# Reviewing changes to a minibinder against a phage ABA sandwich domain

The binder covers a stretch of β-sheet rich in aromatic side chains, together with neighbouring loops and a helical flank lined with charged residues. This surface belongs to a phage ABA sandwich domain-containing protein from Paenibacillus. All structures and binding effects here are computed, not observed.

Target sequence: MWEGFPPQSNGQNMINHLHGEGLKNLTVDTMRKVRLELEPLLRRWDNMCPEDQDHYIATEVMGWTLGSGENAGLYITEVAELLRVEDFKPTECLTTAYYLFEFFLIPDKVSIQPCGSAAGLFWMVYFKHAYIAAGKKLQQALCKSCIVMRHAITLTKEKPVQGGMMQPINRVLP

Starting binder sequence: MDPIAELRAKIEAGTLEEAKALNRERERLFKAFEAAGEDDPDRLAQVPSLIKDIVDNFPGLTEAELLADLAQ

The 72-residue binder makes contact mainly through its third helix. Each trial alters the reference, meaning the best design so far.

## Trial 1: A45D

The binder's Ala45, in helix 3, rests on the target's Phe122, Met124 and Tyr131. The A45D variant is predicted to bind far less tightly than the reference. No reliable pose emerges, probably because this hydrophobic patch tolerates a buried carboxylate poorly.

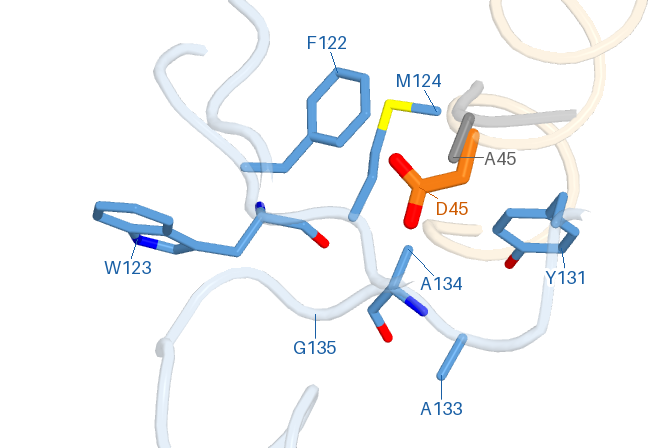
A45D (old side chain gray, new orange) laid onto the earlier pose, with target residues including Phe122, Met124 and Tyr131 in blue. Dashes in these pictures mark polar contacts in a single prediction; the discussion ignores those that don't recur across predictions.

## Trial 2: D40W and L44W

The binder's loop residue Asp40 forms a salt bridge with the target's Arg43, while Leu44 in helix 3 lies against the target's Phe122. The variant is expected to lose affinity. Its placement is uncertain, and either the lost charge or the bulk of the indoles could be responsible.

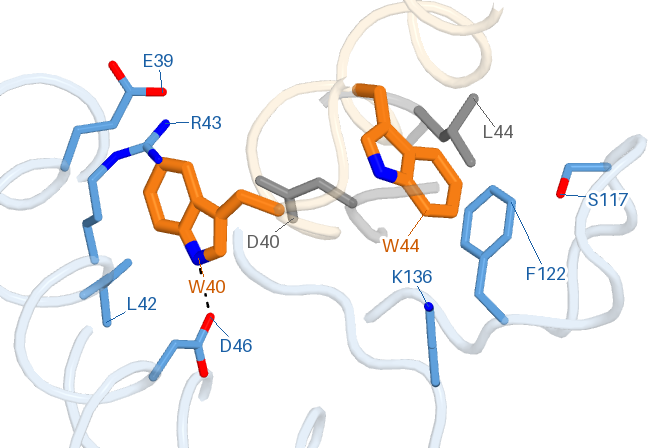
D40W and L44W near the target's Arg43, Asp46 and Phe122.

## Trial 3: D53L

Asp53, in binder helix 3, pairs with the target's Arg32. The computed verdict on D53L is stabilizing, and the variant becomes the reference. Leu53 packs against Arg32, and the binder's Arg8 gains contact with the target's Leu36. With the binder's Asp56 already supplying a countercharge, covering the arginine's hydrocarbon stem may be worth more than a second acid.

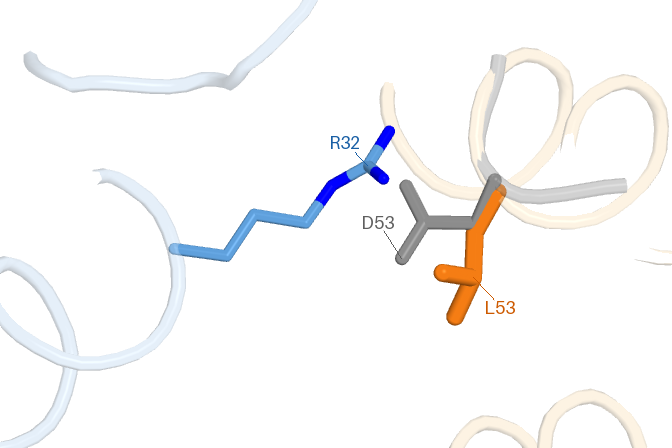
D53L beside the target's Arg32.

## Trial 4: E38R and R43F

The binder's loop residue Glu38 grazes the target's Ala119, and its Arg43 in helix 3 has no lasting target contact. Together, the changes are predicted to be highly detrimental, leaving no dependable pose. The old contacts do not explain this, though the binder's own loop and helix may be disturbed.

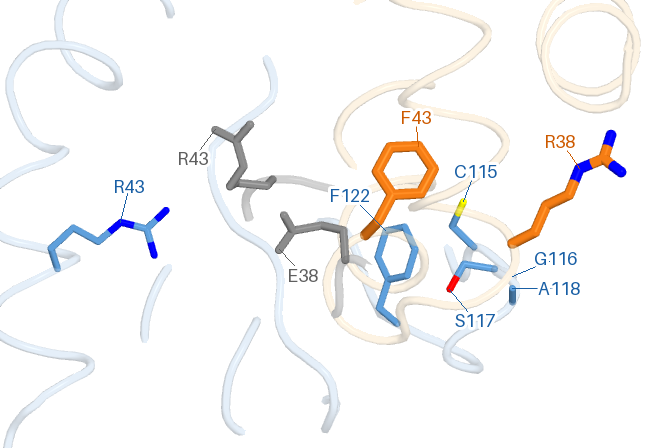
E38R and R43F laid onto the earlier pose, near the target's Ser117, Ala118 and Phe122.

## Trial 5: D39S

Asp39, in the binder loop before helix 3, forms a salt bridge with the target's Lys136. The D39S variant is modelled to bind about as tightly as the reference, which stays in place. Serine only brushes Lys136, suggesting that the bridge contributes little, as is common for exposed ion pairs.

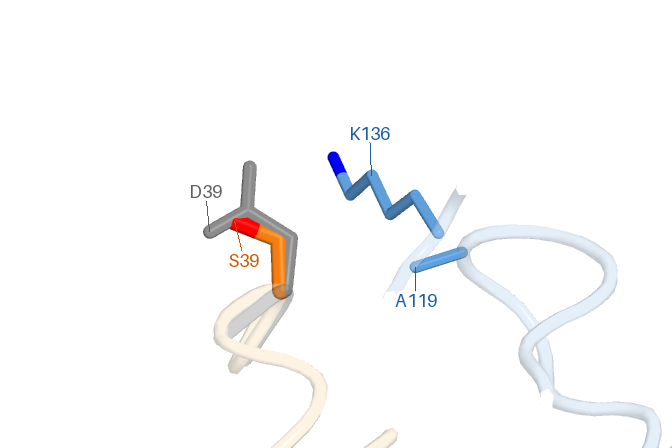
D39S near the target's Ala119 and Lys136.

## Trial 6: D39N, L44I and Q46M

The binder's Asp39 pairs with the target's Lys136, while Leu44 and Gln46 in helix 3 meet the target's Phe122 and Tyr131, respectively. The variant is expected to lose much of its affinity, and it cannot be placed reliably. Since serine is tolerated at 39, suspicion falls on the β-branched isoleucine or the loss of glutamine's amide, but no change is isolated.

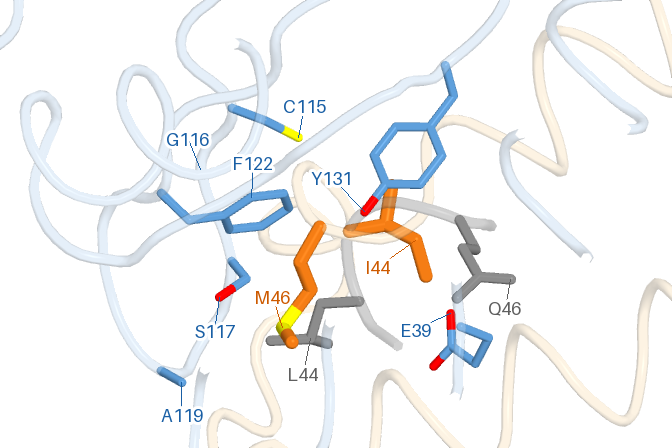
L44I and Q46M laid onto the earlier pose, near the target's Glu39, Phe122 and Tyr131.

## Trial 7: F30I

Phe30, in binder helix 2, lies against the target's Ser117. The computed verdict on F30I is destabilizing for binding. Isoleucine makes no lasting contact, and the binder's Glu34 loses its hydrogen bond to the backbone of the target's Ala118. The longer, flatter ring probably helps seat helix 2 against this loop.

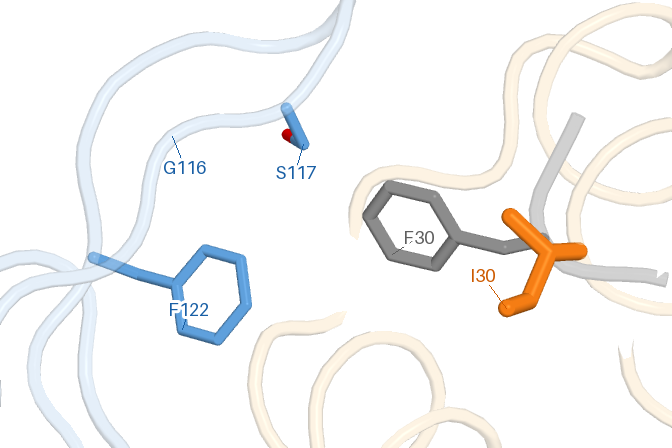
F30I near the target's Gly116, Ser117 and Phe122.

## Trial 8: K52M

Lys52, in binder helix 3, touches the target's Tyr126 and His129. K52M is predicted to benefit binding and is carried forward. Methionine keeps only the His129 contact, so added packing does not explain the gain. Removing a positive charge near the target's Arg32 might.

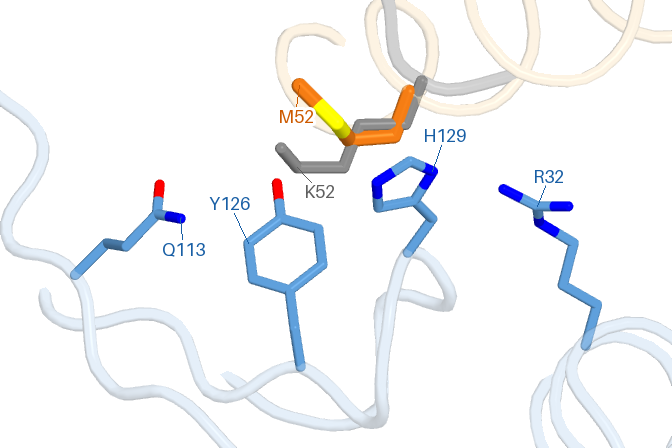
K52M among the target's Arg32, Tyr126 and His129.

## Trial 9: D56H

Asp56, in binder helix 3, forms a salt bridge with the target's Arg32 and both packs against and hydrogen-bonds to its His129. The D56H variant is predicted to bind far less tightly than the reference. No convincing pose remains, probably because histidine cannot replace a carboxylate that serves both partners.

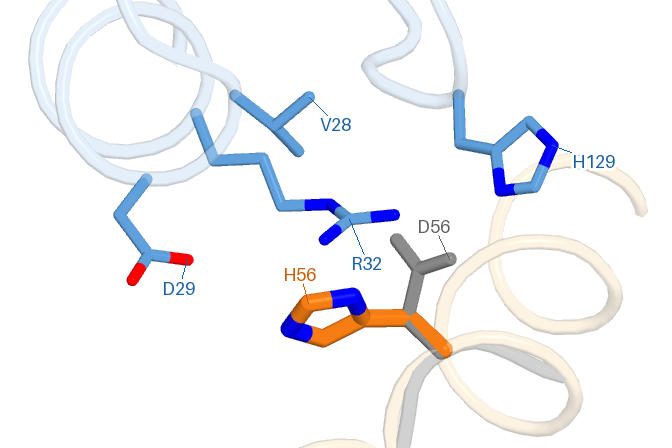
D56H laid onto the earlier pose, near the target's Arg32 and His129.

## Trial 10: M52Y and A71E

The binder's Met52 touches the target's His129, whereas Ala71 in helix 4 has no regular target contact. The variant is expected to gain affinity, and both changes enter the reference. Tyr52 packs against the target's Tyr126 as well as His129, while Glu71 stays clear. A neutral ring meeting other rings is the likelier cause, although the changes are not separated here.

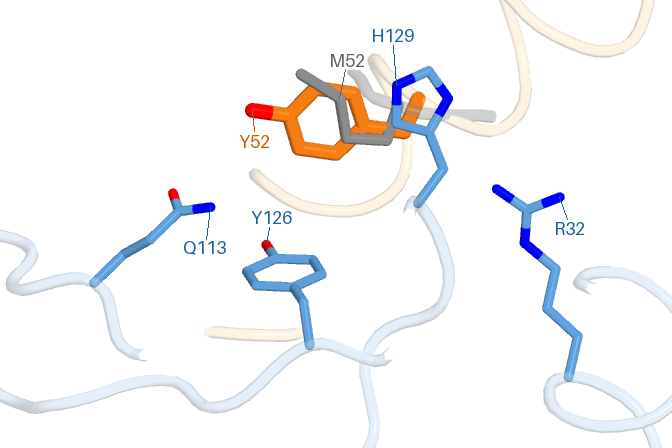
M52Y beside the target's Tyr126 and His129.

## Trial 11: D39E and D56L

The binder's Asp39 pairs with the target's Lys136, and Asp56 engages the target's Arg32 and His129. The computed verdict is strongly destabilizing, with no trustworthy pose. D39E preserves the charge, so D56L is the likelier culprit: like histidine, leucine removes the remaining acid paired with Arg32.

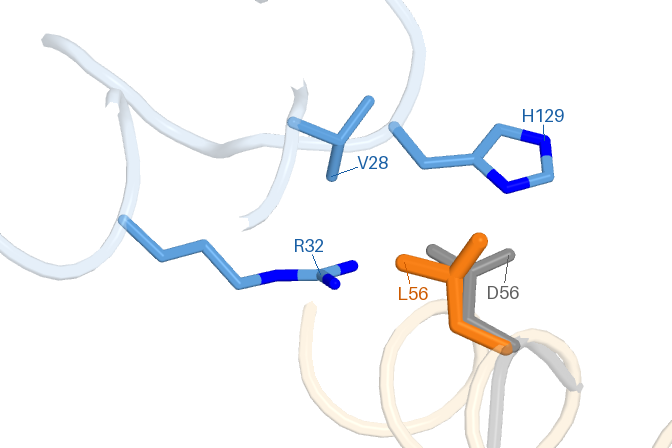
D56L laid onto the earlier pose, near the target's Val28, Arg32 and His129.

## Trial 12: E17D

Glu17, in binder helix 2, has no lasting contact with the target. E17D is predicted to be roughly neutral and is not adopted. Aspartate also stays clear, as befits a conservative change outside the interface.

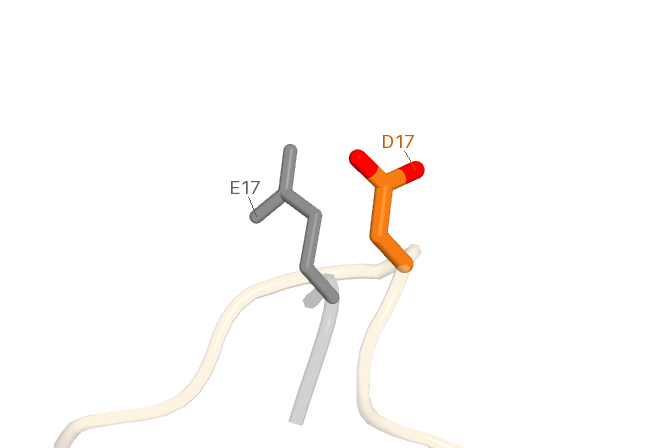
E17D, with no target residue close enough to be drawn.

## Trial 13: E6D, G14A and Y52K

The binder's Glu6 in helix 1 and Gly14 in the following loop lie off the interface, while Tyr52 meets the target's Tyr126 and His129. The variant is modelled to bind far less tightly than the reference. Lys52 touches the same rings, and Asp6 and Ala14 make no steady contact, so contacts alone do not explain the loss. The restored charge or strain in the binder's fold could contribute.

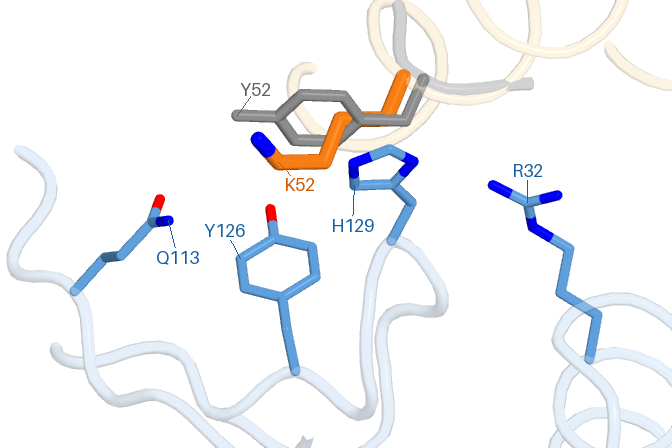
Y52K near the target's Arg32, Tyr126 and His129.

## Trial 14: Y52K

Here only the binder's Tyr52, packed against the target's Tyr126 and His129, is replaced. The variant is expected to lose affinity, though less than in trial 13. Lysine retains both partners, and the binder's Pro48 sits more firmly on the target's Cys115. Both tyrosine and methionine outperform lysine, suggesting that this site prefers an uncharged side chain. The steeper drop in trial 13 points to an added cost from E6D, G14A or both.

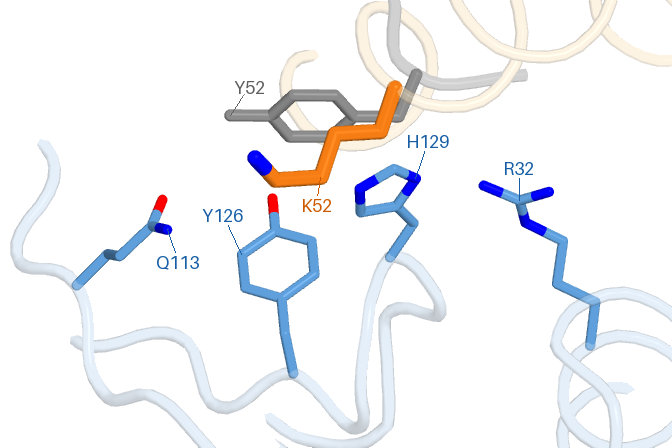
Y52K beside the target's Gln113, Tyr126 and His129.

## Trial 15: F33M, A45G and P48V

Phe33 in binder helix 2 has no regular target contact. In helix 3, Ala45 rests on the target's Phe122, Met124 and Tyr131, and Pro48 grazes its Cys115. The computed verdict is stabilizing, and all three changes join the reference. Val48 packs against Cys115 and Met124, Gly45 only skims its patch, and Met33 stays clear. Valine may fill space better and restore a helical hydrogen bond that proline cannot donate, but no single change can be credited.

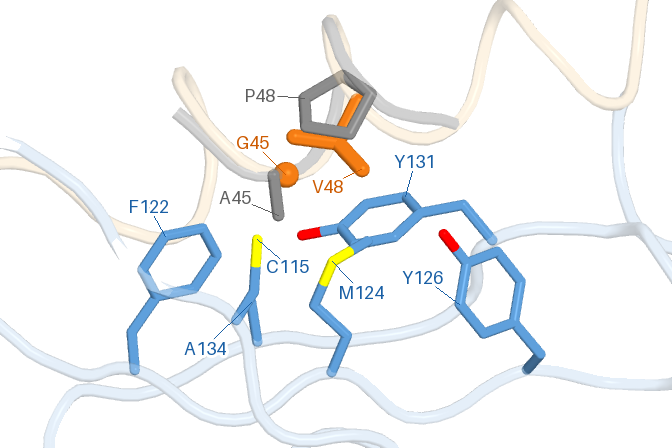
A45G and P48V over the target's Cys115, Phe122, Met124 and Tyr131.

## Trial 16: G45A, V48P and F58H

The binder's Gly45 skims the target's Phe122, Met124 and Tyr131, and Val48 sits on the target's Cys115 and Met124. Phe58, in a binder loop, has no steady target contact. These changes are predicted to be detrimental to binding. Ala45 regains its packing, but Pro48 only brushes the target's Cys115 and Tyr126, and His58 stays clear. This supports the Gly45 and Val48 pairing, although F58H could also contribute.

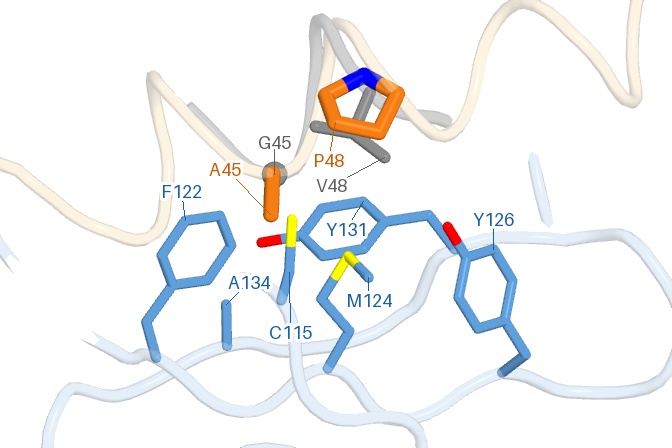
G45A and V48P over the target's Cys115, Met124, Tyr126 and Tyr131.

## The final design

The best design comes from trial 15 and carries F33M, A45G, P48V, K52Y, D53L and A71E. It is predicted to bind far better than the start, with a confidently modelled interface.

Final binder sequence: MDPIAELRAKIEAGTLEEAKALNRERERLFKAMEAAGEDDPDRLGQVVSLIYLIVDNFPGLTEAELLADLEQ

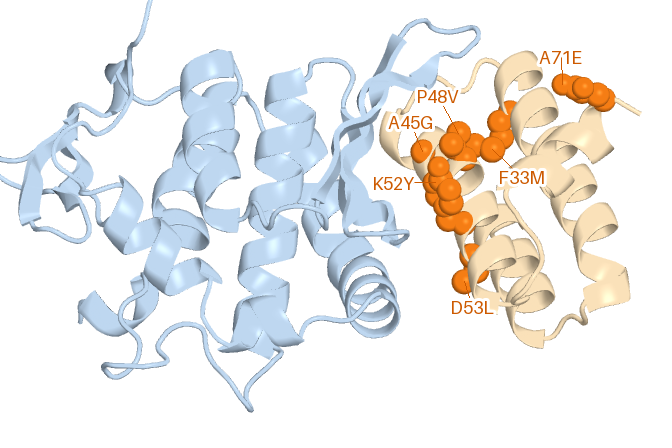
The final complex, with the target pale blue, the binder pale orange and side chains that differ from the start as orange spheres.

## What this target wants

The predictions favor a helix that lays uncharged side chains across the target's sheet. On the binder, that means a very small residue at 45, preferably glycine combined with Val48 over the target's Cys115 and Met124, and a neutral residue such as tyrosine at 52 against the target's Tyr126 and His129. The target's Arg32 is best met by leucine at binder position 53 and aspartate at 56.

The binder's Pro41, Leu44, Gln46 and Ser49 complete the packing around the target's Phe122 and Tyr131, and its Asp42 pairs with the target's Arg35, though none is tested alone. Binder Phe30 appears worth keeping, despite lacking a steady contact in the final model, as it may support Glu34 against the target's Ala118. The salt bridge from binder position 39 seems dispensable.

The predictions argue against an acid at 45, lysine at 52, isoleucine at 30, paired tryptophans at 40 and 44, and loss of the carboxylate at 56. Changes with little or no target contact also need care, since some combinations of them are predicted to weaken binding sharply.